# Mutating a minibinder against a Mop domain-containing protein

The target, a Mop domain-containing protein from a Gemmatimonadota bacterium: MTPENLFRVDLPAGDGVKTVRVGSIALVVMTDRTGPAVVAVPPTDIFVSREPLPSSARNVFKGRVTGMAIEHRGAGVHVRADMGGVELVAAVTAEAAQDLALNPGGAVVFSFKATAVQVF

The starting minibinder, 65 residues long: MSYVARKLKEEIEKLPDGEAELKKIAEDHLEYLINGGVQKISDVSSKNFWRLYKLVKKLEKEEKQ

Structure prediction before any mutation:
């Protein structure tokens, strides 16, 4: 389990799909839990693109790349982006990062399903 | 200390004075390799990031031999 993309939240009452504020952004989460919790978004569950794309993902955030890191003994890189004051980290292959021309300062879109958000 | 960490340390020591950015990100990665924990993500130029990436993957390949 990666320590990235962890947020303390107060989950609202409601069925299934809920929205919860994390700083200036609204996360869409599928859970029956209510009250204080920690939510996590695994970096491998985040889809990275340069523009928003039609998909089933309910979480779609535009932002700017703030940094990149190398996965040890893997083919991937970690991409950190600022989504309106909240930073998220996505894991992509090095090939994808190069194909998308990801670089600090560049525009990026992170997308992920409500079901990808884990609740603890 | 792993093979990759030892060799990366040697490469850092060889870097000329003009490679401050590459040295910084290489030192950050070395710290991760030695100490574990959360990998530090650096705000760095694409050129130097990919130079470090290639070096690290070259060293990992050597380790498997």

The site centred on target strand residues Met68, Ala69, Ile70 and Val77, flanked by a loop carrying His72 and Arg73 and a helix carrying Ala94, Ala97 and Gln98. The binder laid its third helix across this surface, with further contacts from its second helix and the intervening loop. Residues numbered above 65 belong to the target, and the rest are the binder's unless labelled otherwise.

All structures and effects on binding described here were computed, not measured.

## K40P/S42R/F49V/K57L

With K40P/S42R/F49V/K57L engineered in, the binder was predicted to be a far looser partner. Phe49 had rested on target Met68, Ala69, Ile70 and Val77, while Lys57 had hydrogen-bonded to the backbone of Glu71 and Gly74. Valine covers less surface and a leucine side chain cannot make those bonds, but the candidate had no reliable pose in which to check either explanation.

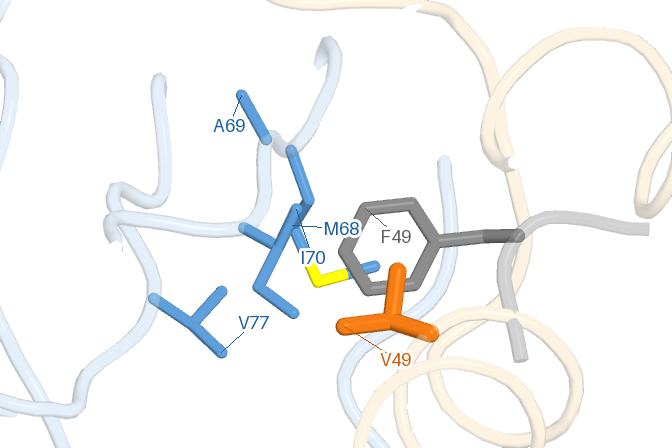
F49V is shown beside target Met68, Ala69, Ile70 and Val77, with the old side chain gray, the new one orange and the target blue. In every panel, a dashed line is a polar contact in that particular model; the text goes by what most predictions agree on, which may be fewer bonds.

## Q39K/S42A/Y53F/E60K

With Q39K/S42A/Y53F/E60K included, the binder was expected to underperform the starting design. Gln39 and Glu60 had hydrogen-bonded to the target backbone at Ile70 and Arg73, respectively. Lys60 may have been repelled by Arg73, although the new placement was uncertain. The starting sequence remained the working design.

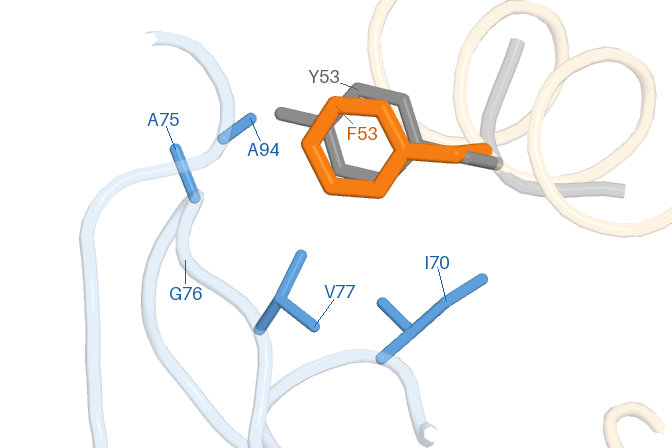
Y53F is shown near target Ile70, Ala75, Val77 and Ala94.

## I41F

Carrying I41F, the candidate was modelled as a far stronger binder. Ile41, in the loop, had contacted target Gly67, Met68, Ala69 and Arg80. Phenylalanine kept these and also reached His78 and Val89, suggesting that a broad ring covered this strand surface better than a branched chain. This became the working design.

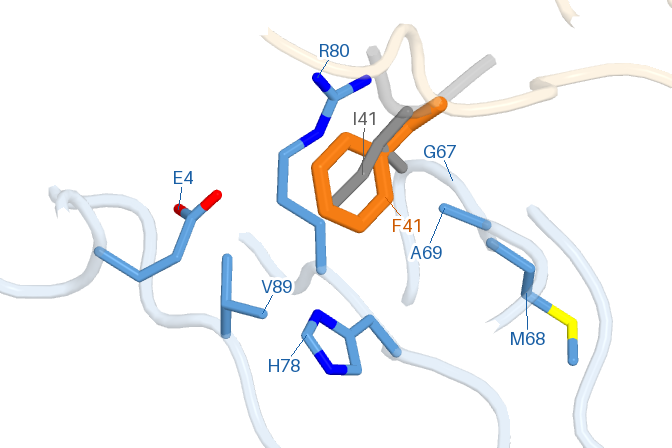
I41F is shown against target Gly67, Met68, Ala69, His78, Arg80 and Val89.

## Y32H/K40W/S46H/E63V

The next change was Y32H/K40W/S46H/E63V, and the computed hold on the target was tighter. Lys40 had only grazed the target, whereas Trp40 spread over the patch Phe41 had covered. The loop's contacts shifted: Phe41 gained a backbone-to-backbone hydrogen bond with Met68, Val44 met Pro104, and Gln39 lost its bond to Ile70.

Elsewhere, His32 hydrogen-bonded to target His72, His46 made a backbone hydrogen bond to Asn103, and Val63 gave up the salt bridge to Arg73. The tryptophan was a plausible contributor, but this candidate could not separate the four mutations. All were carried forward.

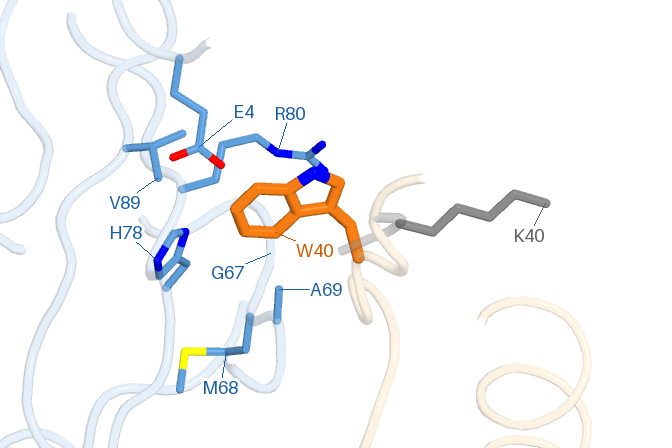
K40W is shown against target Gly67, Met68, Ala69, His78, Arg80 and Val89.

## L52S/E60A

Adding L52S/E60A was predicted to make binding much weaker. Leu52 had lain against target Ile70, while Glu60 by now only skimmed the target loop. Replacing a hydrophobic contact with a small polar serine seemed the likelier cost, though no dependable pose emerged.

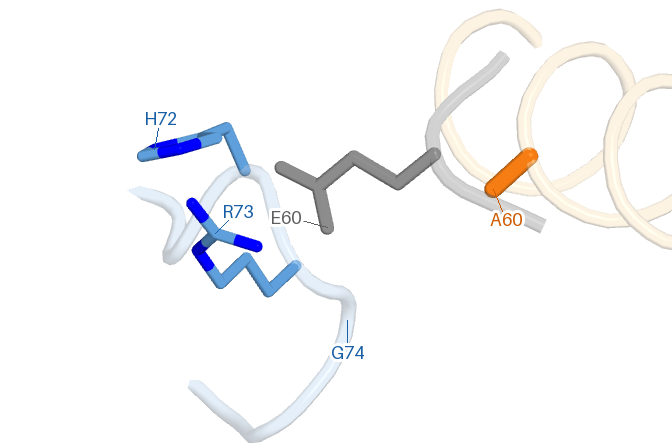
E60A is shown near target His72, Arg73 and Gly74.

## F49N/L52Y

Once mutated by F49N/L52Y, the binder was expected to bind far less strongly. Both original residues had touched target Ile70, and Phe49 also met Met68 and Val77. Asparagine was probably too polar for that patch and tyrosine perhaps too bulky, but the complex could not be modelled with confidence.

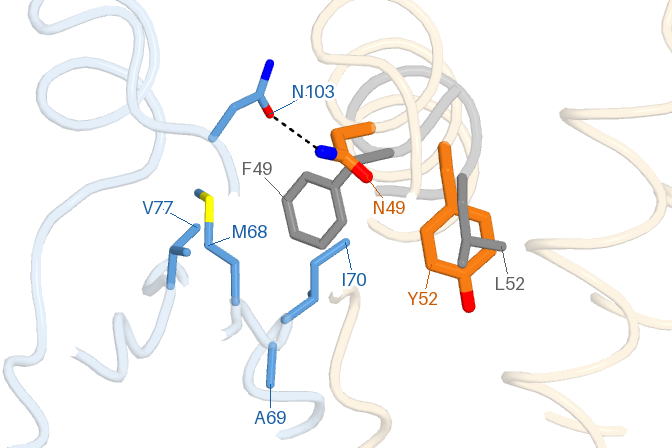
F49N and L52Y are shown around target Met68, Ile70 and Val77.

## V38F/F49E/Y53F/Q65H

Engineering in V38F/F49E/Y53F/Q65H gave a much looser predicted partner. Val38 and Gln65 had made little or no contact. F49E put a charge where a ring had met hydrophobic target residues, and Y53F removed the hydroxyl that presumably bonded to the Ala75 backbone. Without a trustworthy pose, the charge was only the leading suspect.

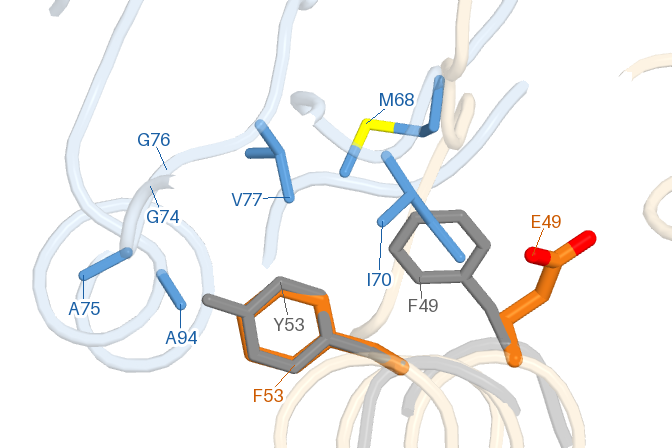
Y53F and F49E, laid onto the earlier design's pose, are shown with target Met68, Ile70, Ala75 and Val77.

## H29Y/H32Y/W40K/S45N

With H29Y/H32Y/W40K/S45N included, the binder was computed to fall far behind the working design. Tyr29 kept the contact with target Ile70 and hydrogen-bonded to His72, while Tyr32 touched His72 without bonding. Position 45 contributed little either way. Lys40 abandoned nearly all of the tryptophan's surface, and the Phe41 backbone bond and Val44 contact went too, which probably outweighed any gains.

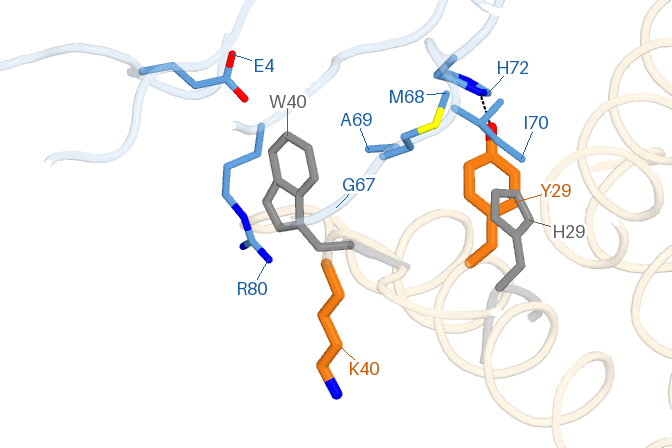
W40K and H29Y are shown with target Met68, Ala69, Ile70, His72 and Arg80.

## W50F/Y53G

Carrying W50F/Y53G, the candidate was modelled as a far weaker binder. Phe50 still touched target Ala97 and Gln98 but no longer reached Val77 or Ala94. Gly53 lost the tyrosine's packing and its bond to Ala75, and Lys57 lost its bonds to the target backbone. Shrinking both aromatics apparently left too little to fill the space between target strand and helix.

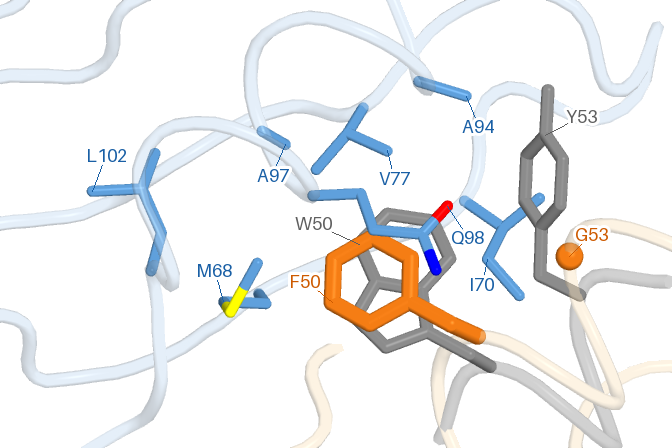
W50F and Y53G are shown against target Ile70, Val77, Ala94, Ala97 and Gln98.

## Q39M/S42R/F49L/Y53D

Here the change was Q39M/S42R/F49L/Y53D, and the predicted hold was much looser. Gln39 and Ser42 had been marginal contacts, but Phe49 and Tyr53 had both covered target Ile70 and Val77. Losing both rings and adding a carboxylate there was a likely cause, although the new contacts could not be assigned.

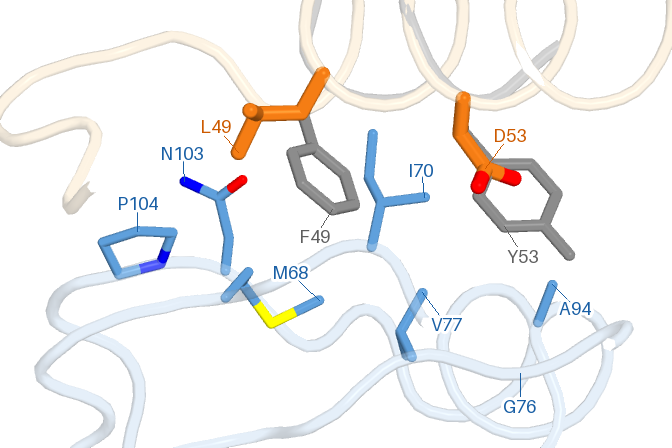
Y53D and F49L, laid onto the earlier design's pose, are shown with target Met68, Ile70, Val77 and Ala94.

## H46A/V63E

Adding H46A/V63E was expected to make binding tighter. Ala46 gave up the hydrogen bond to target Asn103, but the restored Glu63 regained its salt bridge with Arg73. Glu60 again lay against that arginine and bonded to its backbone, and Trp50 recovered its contact with Met68. Charge pairing offered a reasonable explanation, though the smaller residue at 46 may also have helped. Both mutations entered the working design.

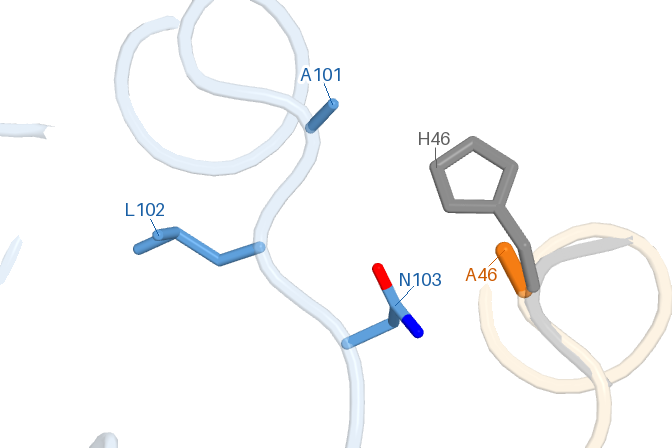
H46A is shown beside target Ala101, Leu102 and Asn103.

## L52F/Y53G

After mutation by L52F/Y53G, the binder was predicted to bind much less strongly. Leu52 and Tyr53 had both contacted target Ile70. Glycine removes the ring and tends to destabilize helices, and a larger neighbour apparently could not compensate. No convincing pose was found.

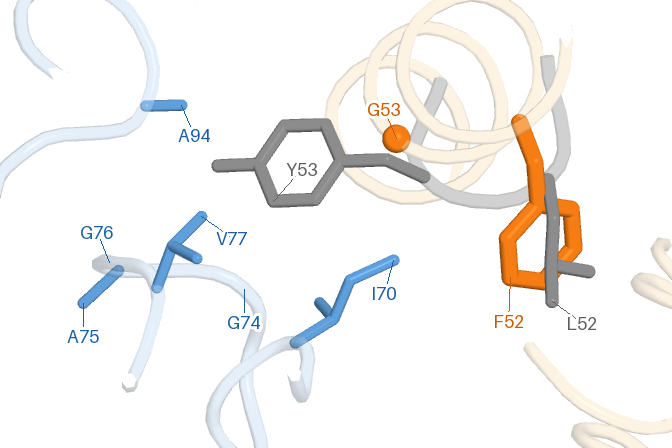
Y53G and L52F are shown near target Ile70, Ala75, Val77 and Ala94.

## F41W/Y53F

With F41W/Y53F built in, the binder was modelled as an essentially unchanged partner. Trp41 kept the backbone bond to target Met68 and reached Ile70, while His29 lost Ile70 and Trp50 lost Met68. Phe53 retained the tyrosine's packing without its bond to Ala75. The ring therefore seemed to matter more than the hydroxyl, unless the two mutations offset each other. Neither was kept.

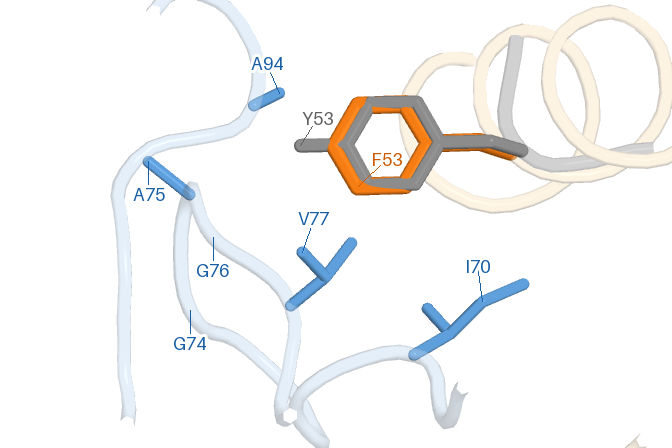
Y53F is shown among target Ile70, Ala75, Val77 and Ala94.

## L52I

With L52I included, the binder was expected to trail the working design. Leucine had sat against target Ile70, but isoleucine scarcely reached it, and a new contact between Phe41 and Ile70 did not make up the difference. Since the two side chains are isomers, shape appeared to count as well as hydrophobicity.

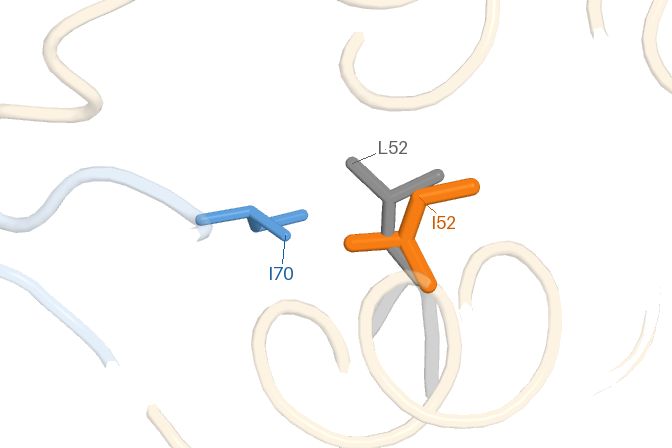
L52I is shown beside target Ile70.

## W40K

Carrying W40K alone, the candidate was predicted to be a far weaker binder. Lysine merely brushed target Met68 and Ala69. The loop returned to earlier contacts, with Gln39 bonding to the Ile70 backbone and Phe41 losing its bond to Met68. This isolated the value of Trp40, which seemed both to cover the strands and to position the neighbouring backbone.

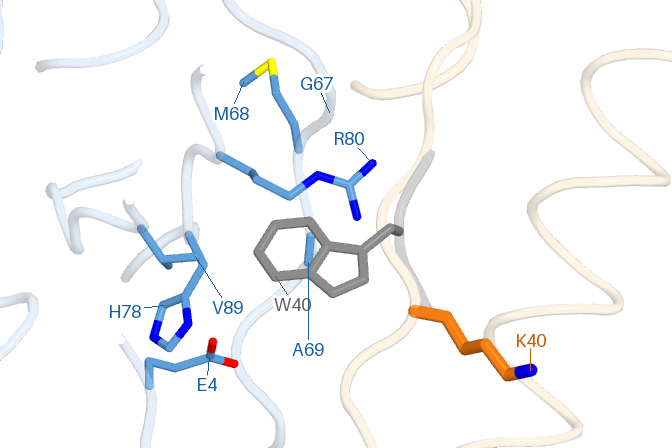
W40K is shown against target Gly67, Met68, Ala69, His78, Arg80 and Val89.

## S42F

The change was S42F, and the computed hold was looser. Ser42 had sat lightly at the rim of the site, whereas phenylalanine pressed on target Thr66 and Gly67. Contact increased, so the contacts did not explain the loss.

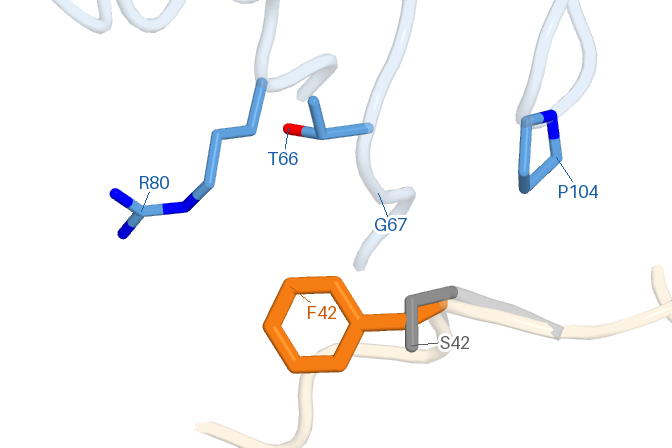
S42F is shown near target Thr66, Gly67, Arg80 and Pro104.

## E63K

Adding E63K was predicted to weaken binding. The salt bridge to target Arg73 vanished, along with Glu60's contacts to that residue. This single mutation supported a preference for acid opposite the arginine, though lost attraction could not be separated from added repulsion.

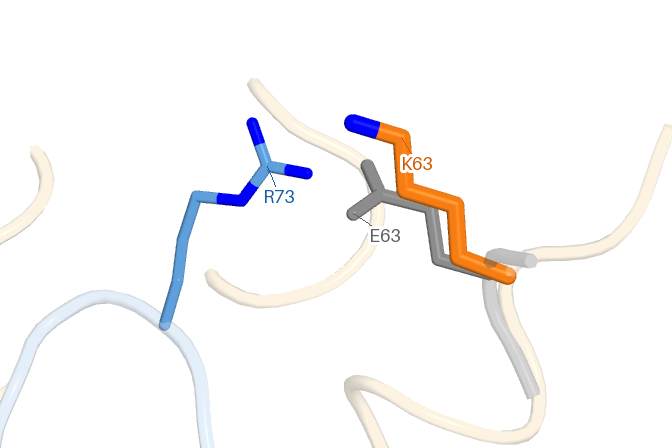
E63K is shown with target Arg73.

## W40L

Mutated by W40L, the binder was expected to bind far less strongly. Leucine held on to target Gly67, Met68 and Arg80 but missed Ala69, His78 and Val89. Hydrophobicity alone was apparently no substitute for the broad, flat indole.

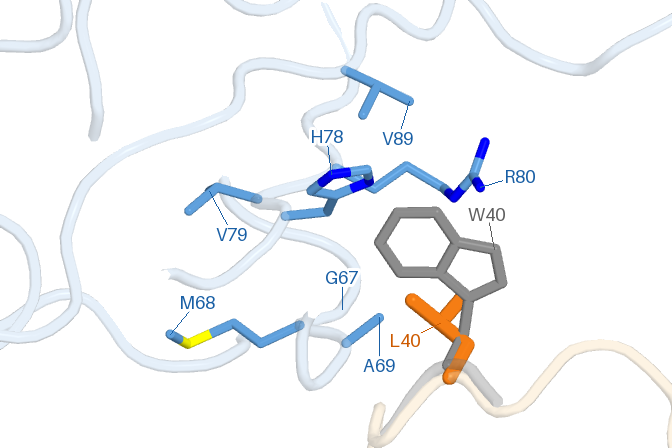
W40L is shown against target Gly67, Met68, Ala69, His78, Arg80 and Val89.

## Q39R/V44L

Engineering in Q39R/V44L made a much looser predicted partner. Arg39, like the glutamine, hardly engaged the target. Leu44 largely lost valine's contact with Pro104, and Glu60 lost its bond to the Arg73 backbone. These modest changes did not fully account for so large a drop.

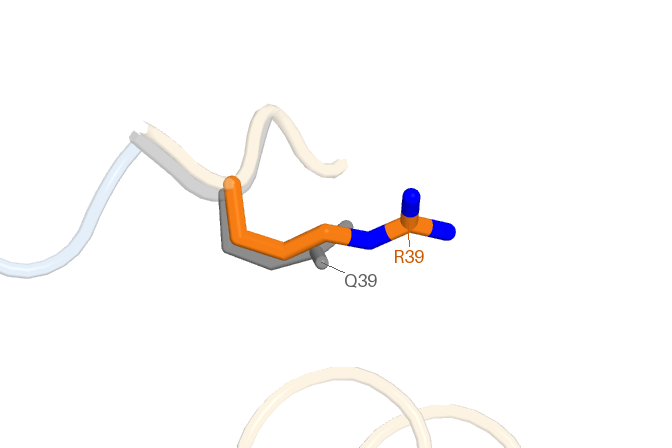
Q39R is shown with no target residue close enough to be drawn.

## The final design

The best design overall was the one produced by H46A/V63E. It differed from the start by Y32H/K40W/I41F/S46A, had a confidently modelled interface, and was predicted to bind far more strongly than the starting binder.

Its sequence: MSYVARKLKEEIEKLPDGEAELKKIAEDHLEHLINGGVQWFSDVSAKNFWRLYKLVKKLEKEEKQ

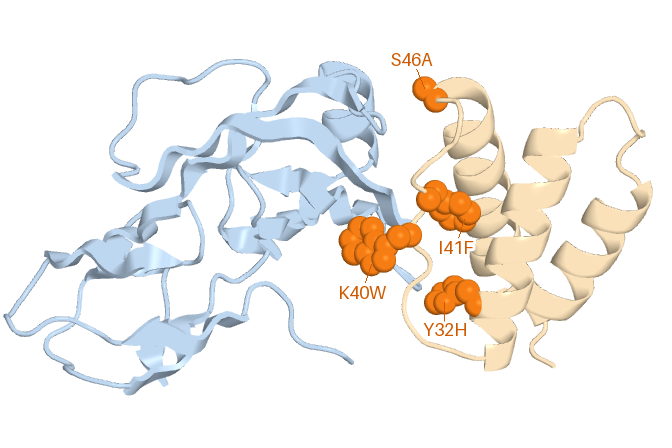
The whole final complex is shown with the target pale blue, the binder pale orange and the side chains that differ from the start as orange spheres.

## What this target wants from a binder

The predictions favored an aromatic pair in the binder's loop: Trp40 spread over the target strands, and Phe41 with its backbone bonded to Met68. Tryptophan at 41 was tolerated alongside Y53F. Lysine or leucine at 40 was very costly, and phenylalanine at 42 also hurt.

On the third helix, they favored Phe49, Trp50, Leu52 and an aromatic ring at 53, together covering target Met68, Ile70, Val77 and the adjacent helix. Every candidate with a smaller non-aromatic residue at 49 or 53 fared far worse, though always in company with other mutations. At 52, even isoleucine was a poorer fit.

Toward the end of that helix, the preferred models had Lys57 bonding to the target loop's backbone and the acidic Glu60 and Glu63 engaging Arg73. The predictions argued for keeping those acids and avoiding positive charge opposite the arginine.